Biochemist: The target is an ASCH domain-containing protein: MKILHLTIKKKWFDLIASGKKTMEYRENKPYWQKRLLNGETPKVFNFVRFKNGYGNVPVMDVEFKGITFTNPTWCIPANGEIITGSTIVVKLGMVLNINVPGA

The starting nanobody, numbered sequentially, is: QVQLVESGGGLVQAGGSLRLSCAASGSISGFIGVGWYRQAPGKQRELVAAIDFEGDTQYADSVKGRFTISRDNAKNTVYLQMNSLKPGDTAVYYCNLEVERDGKLYRYWGQGTQVTVSS

Structural biologist: All structures and outcomes here come from a model and remain plausible but untested predictions.

Biochemist: What does I to F at position 32 do?

Structural biologist: This CDR1 isoleucine grazes target H5, T7, Y31 and R35. The predicted effect is negative, so we keep the parent sequence. The mutant has no reliable pose; perhaps the ring is too bulky.

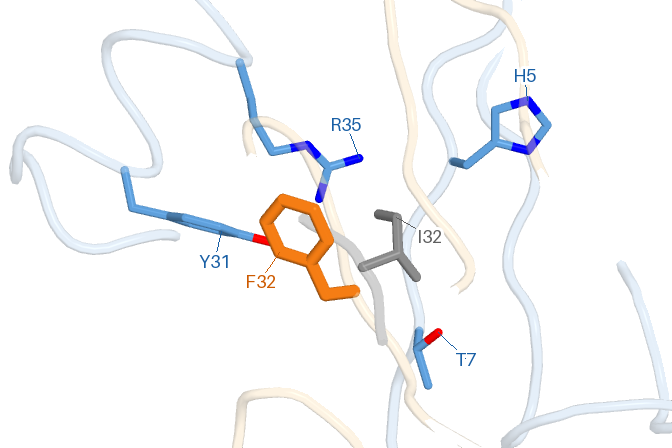
I to F at position 32 near target H5, T7, Y31 and R35, with the old side chain gray, the new orange and the target blue. Each close-up shows one of several predicted models, with close polar atoms joined by dashes; the text counts only contacts that most of the models share.

Biochemist: And G to D at position 30?

Structural biologist: The glycine brushes target Y31 and R35. Predicted binding is unchanged, and glycine stays. Aspartate hydrogen-bonds to target Y31, but the pose shifts and binder F31 and F53 lose contacts with that tyrosine, possibly cancelling the benefit.

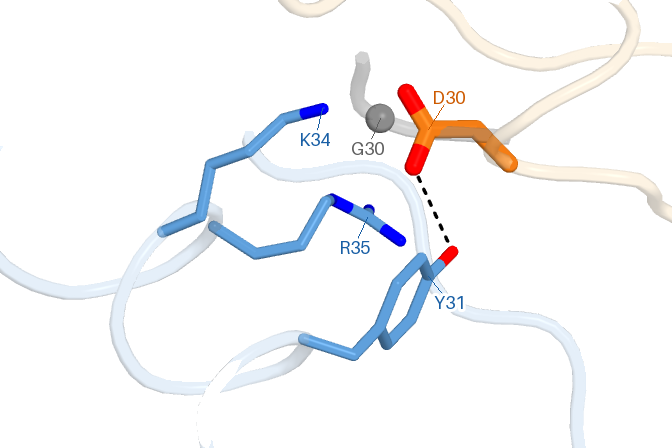
G to D at position 30, with target Y31, K34 and R35.

Biochemist: What about E to Q at position 98, in CDR3?

Structural biologist: The glutamate forms a salt bridge with target K51 and rests against target Y54. The substitution is predicted to diminish binding and is dropped. Its pose is uncertain, but the lost charge is a likely cause.

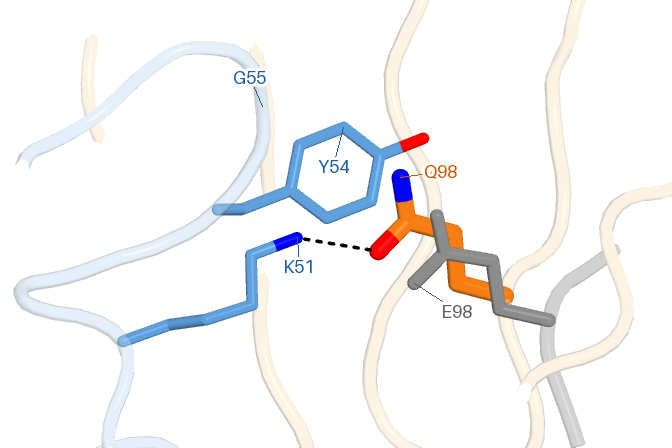
E to Q at position 98, with target K51, Y54 and G55.

Biochemist: E to W at position 100?

Structural biologist: This glutamate lies against target H5 and pairs with target R35. The modelled interaction holds level, so the parent sequence stands. In a shifted pose, tryptophan contacts target H5 and L6 and hydrogen-bonds to T7, perhaps offsetting the lost salt bridge.

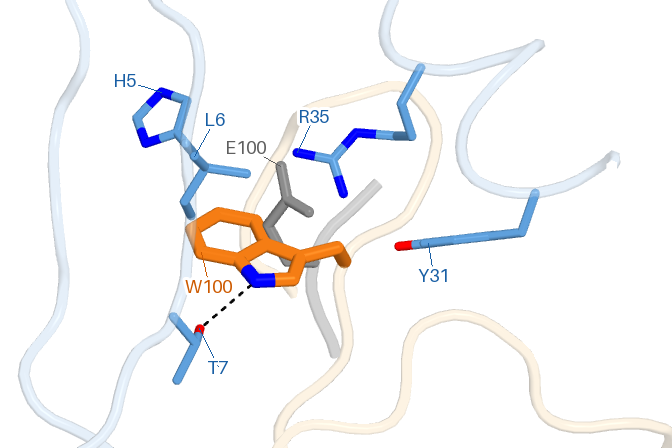
E to W at position 100, the old binder overlaid on the new pose, with target H5, T7 and R35.

Biochemist: Suppose we combine F to Y at position 53 with D to Q at position 56.

Structural biologist: In CDR2, F53 sits against target Y31 and W32, while D56 pairs with target K9. The pair gives a predicted gain and becomes the parent sequence. Tyrosine keeps the aromatic packing and adds a hydrogen bond to target T7's backbone, while glutamine leans on K9. Binder E100 also bonds to target H5's backbone. The added bonds may help, but neither substitution can be credited alone.

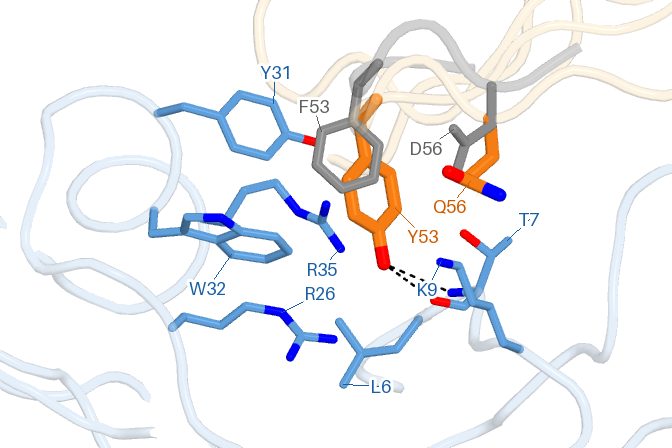
F to Y at position 53 and D to Q at position 56, with target T7, K9, Y31 and W32.

Biochemist: How does I to L at position 32 fare?

Structural biologist: Isoleucine skims target H5, Y31 and R35. The predicted effect is neutral, and isoleucine remains. Similarly sized leucine makes the same faint contacts.

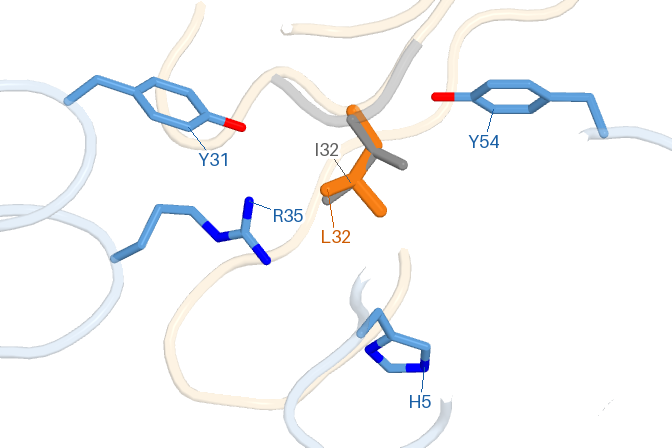
I to L at position 32, with target H5, Y31 and R35.

Biochemist: D to P at position 102?

Structural biologist: This CDR3 aspartate makes a salt bridge with target K43. The predicted loss is large, and the mutant is discarded. The model cannot place it confidently. Proline removes the charge and restricts the backbone, and either could matter.

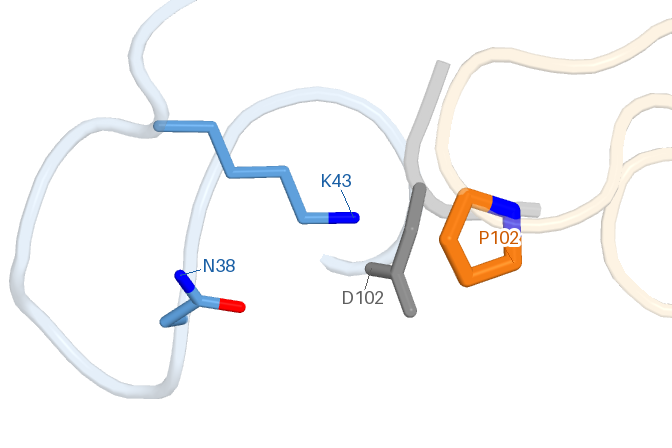
D to P at position 102, with target N38 and K43.

Biochemist: What of G to R at position 33 with N to Q at position 96?

Structural biologist: Binder G33 lightly touches target Y54, and N96 hydrogen-bonds to it through backbone and side chain. The modelled interaction gets much weaker, so both are dropped. No dependable pose emerges. Either longer side chain might crowd the tyrosine.

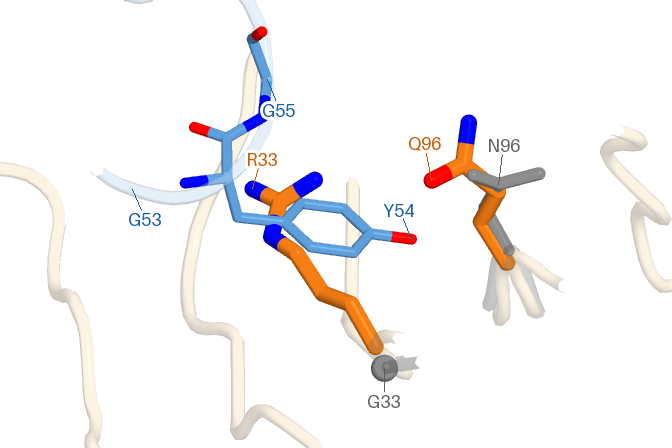
G to R at position 33 and N to Q at position 96, overlaid on the earlier pose, with target G53, Y54 and G55.

Biochemist: And G to Y at position 103 with K to Y at position 104?

Structural biologist: Binder G103 bonds backbone to backbone with target I3, while K104 grazes target M1, I3 and H5. By the model, this mutant is less likely to bind, and we leave it. Its placement is unresolved; one or both rings may disturb the loop's fit against the target strand.

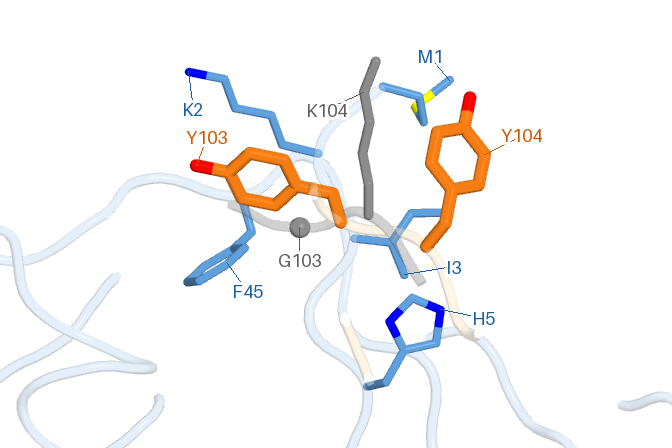
G to Y at position 103 and K to Y at position 104, with target M1, I3 and H5.

Biochemist: Q to A at position 58?

Structural biologist: This CDR2 glutamine lies against target Y54 and hydrogen-bonds to its backbone. The predicted effect is strongly negative, so glutamine stays. The pose becomes uncertain, plausibly because alanine can neither reach as far nor supply that bond.

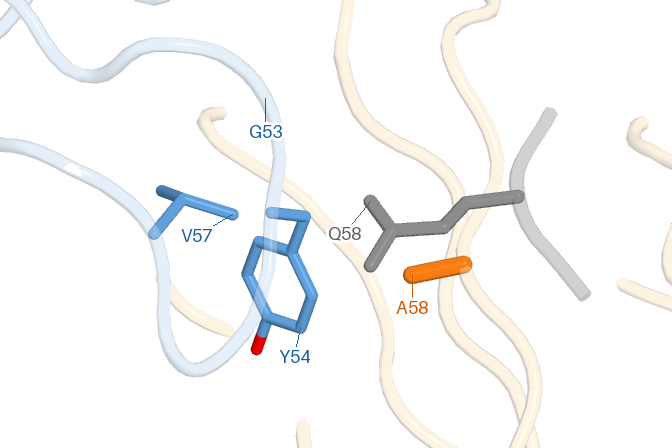
Q to A at position 58, with target G53, Y54 and V57.

Biochemist: What happens with L to S at position 105?

Structural biologist: The CDR3 leucine rests on target H5. There is a predicted loss, and leucine is retained. No convincing pose appears, but small, polar serine would presumably cover the histidine ring poorly.

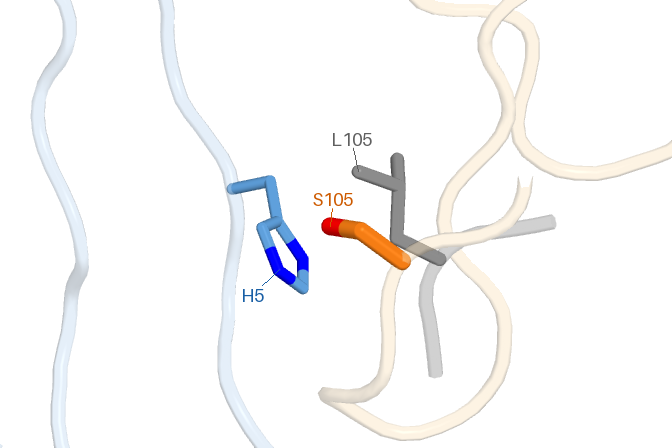
L to S at position 105, overlaid on the earlier pose, with target H5.

Biochemist: E to I at position 98?

Structural biologist: In the parent sequence, this glutamate contacts target Y54. Isoleucine is predicted to diminish binding sharply and is set aside. It too lacks a trustworthy pose. Together with the glutamine result, this suggests that negative charge near target K51 matters, even without a steady salt bridge.

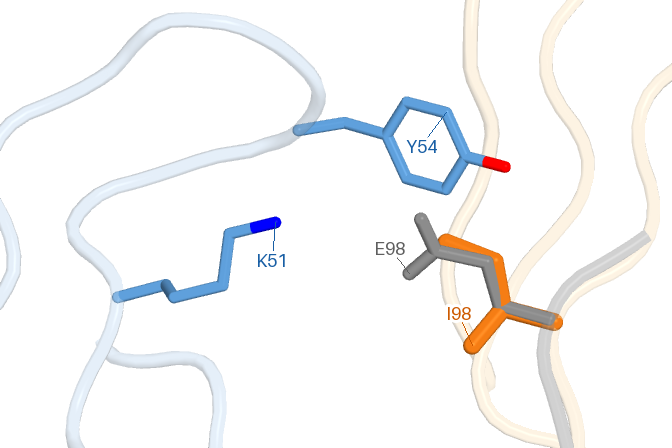
E to I at position 98, overlaid on the earlier pose, with target K51 and Y54.

Biochemist: How about E to D at position 100?

Structural biologist: Glutamate touches target L4, pairs with R35 and bonds to the H5 backbone. The modelled interaction gets stronger, making this the parent sequence. Aspartate keeps the salt bridge and backbone bond, and now also hydrogen-bonds to target H5's side chain. The shorter reach seems to position the carboxylate better.

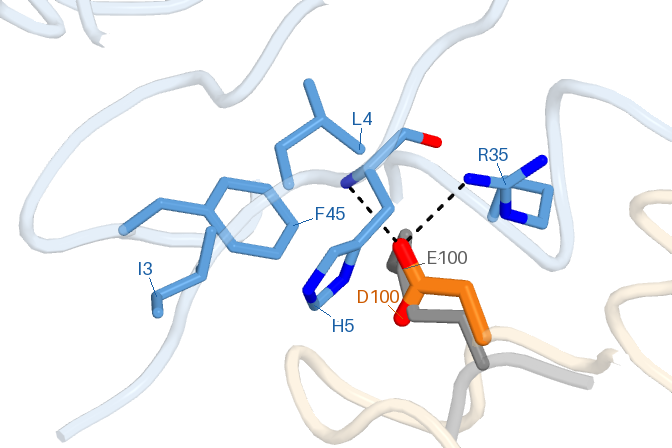
E to D at position 100, with target L4, H5 and R35.

Biochemist: D to L at position 52?

Structural biologist: This CDR2 aspartate hydrogen-bonds to target T7. The substitution is predicted to boost binding and is carried forward. Leucine nestles against target T7 and Y54, although binder Y53 loses contact with target W32. Nonpolar packing probably suits this spot better than a charge, which is costly to shield from water.

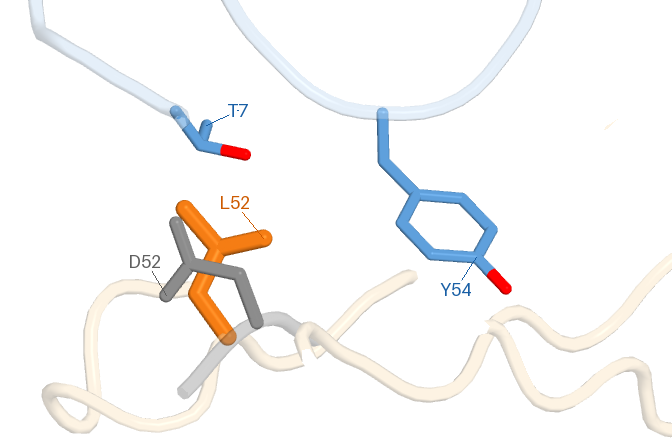
D to L at position 52, with target T7 and Y54.

Biochemist: What about Y to V at position 53 with D to E at position 100?

Structural biologist: Binder Y53 leans on target Y31, and D100 engages target H5 and R35. This mutant is far less likely to bind, by the model, and is not kept. Valine still touches Y31, and glutamate retains the salt bridge but loses the hydrogen bonds to H5. That fits the earlier preference for aspartate, though losing the ring may contribute too.

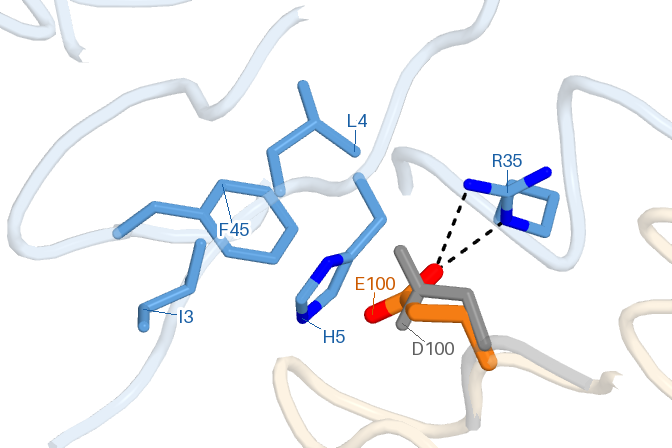
D to E at position 100, with target L4, H5 and R35.

Biochemist: And I to L at position 32 in this background?

Structural biologist: Isoleucine brushes target H5, T7, Y31 and R35. Predicted binding barely moves, so the parent sequence stays. Leucine grazes all but T7, apparently adding nothing useful.

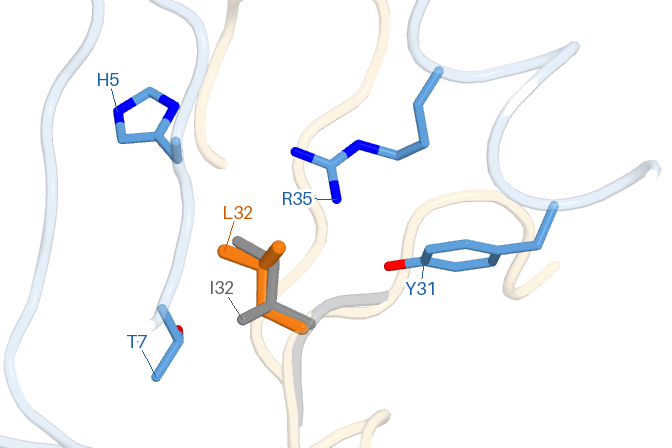
I to L at position 32, with target H5, T7, Y31 and R35.

Biochemist: S to Y at position 29?

Structural biologist: This CDR1 serine just reaches target K34. There is no predicted gain or loss, and serine remains. Tyrosine finds no lasting partner, suggesting a peripheral position. Elsewhere, binder Y53 regains target W32, while binder D102 loses a salt bridge with target K2.

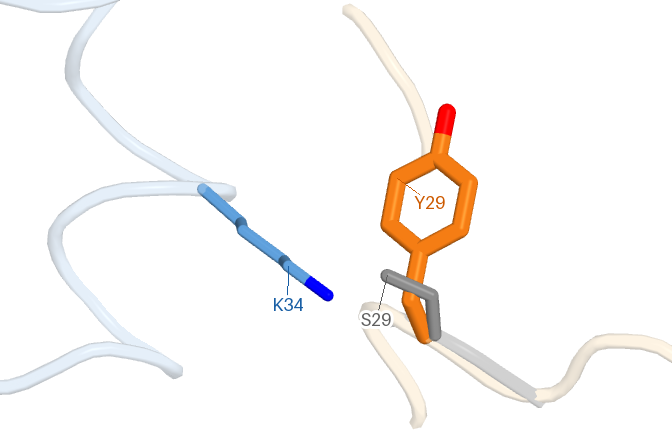
S to Y at position 29, with target K34.

Biochemist: Y to F at position 53 with G to E at position 103?

Structural biologist: Binder Y53 contacts target Y31, and G103 bonds to target I3's backbone. The predicted effect is strongly negative, so neither is adopted. Both contacts survive, and glutamate lies against target K2 and F45 and pairs with K43. However, binder D102 loses its salt bridges to K2 and K43, and binder D100 loses a hydrogen bond to H5. The new acid may compete with its neighbor, though phenylalanine's share is unknown.

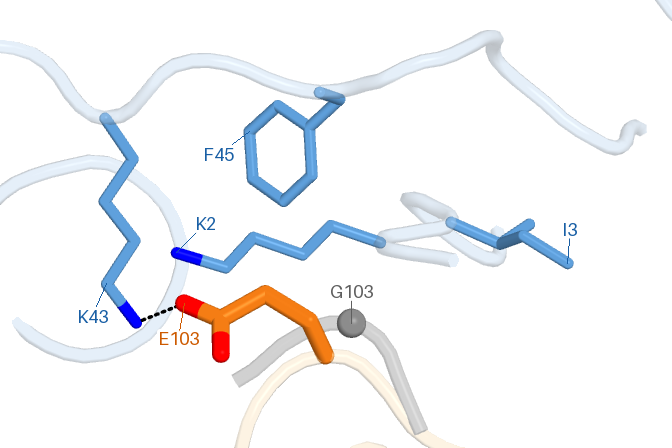
G to E at position 103, with target K2, I3, K43 and F45.

Biochemist: Which design comes out best overall?

Structural biologist: The one carrying L52, Y53, Q56 and D100: QVQLVESGGGLVQAGGSLRLSCAASGSISGFIGVGWYRQAPGKQRELVAAILYEGQTQYADSVKGRFTISRDNAKNTVYLQMNSLKPGDTAVYYCNLEVDRDGKLYRYWGQGTQVTVSS

Its predicted gain over the start is large, and the modelled interface is moderately confident.

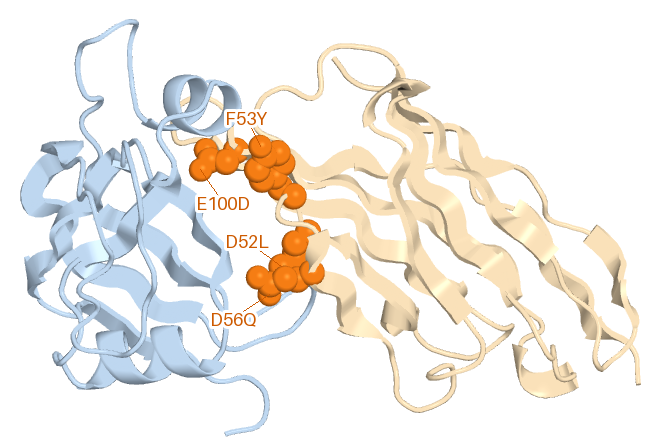
The final complex, target pale blue and binder pale orange, with side chains that differ from the start as orange spheres.

Biochemist: So what does this target want from a binder?

Structural biologist: The predictions favor enclosing target Y54. Binder Y37, L47, A50 and L52 provide nonpolar packing, while Q58, N96 and the backbones of G33 and G35 provide hydrogen bonds.

In CDR3, they favor acids facing the target's basic residues: E98 by K51, the short D100 by R35 and H5, and D102 by K2 and K43. Binder G103 pairs with target I3's backbone, and hydrophobic L105 covers target H5. Binder Y53 and Q56, supported only as a pair, meet target Y31 and K9.

They argue against removing the charge at binder position 98, or placing phenylalanine at 32, alanine at 58, proline at 102 or serine at 105. Larger residues at 33, 96, 103 and 104 also look risky, though those appear only in combined substitutions.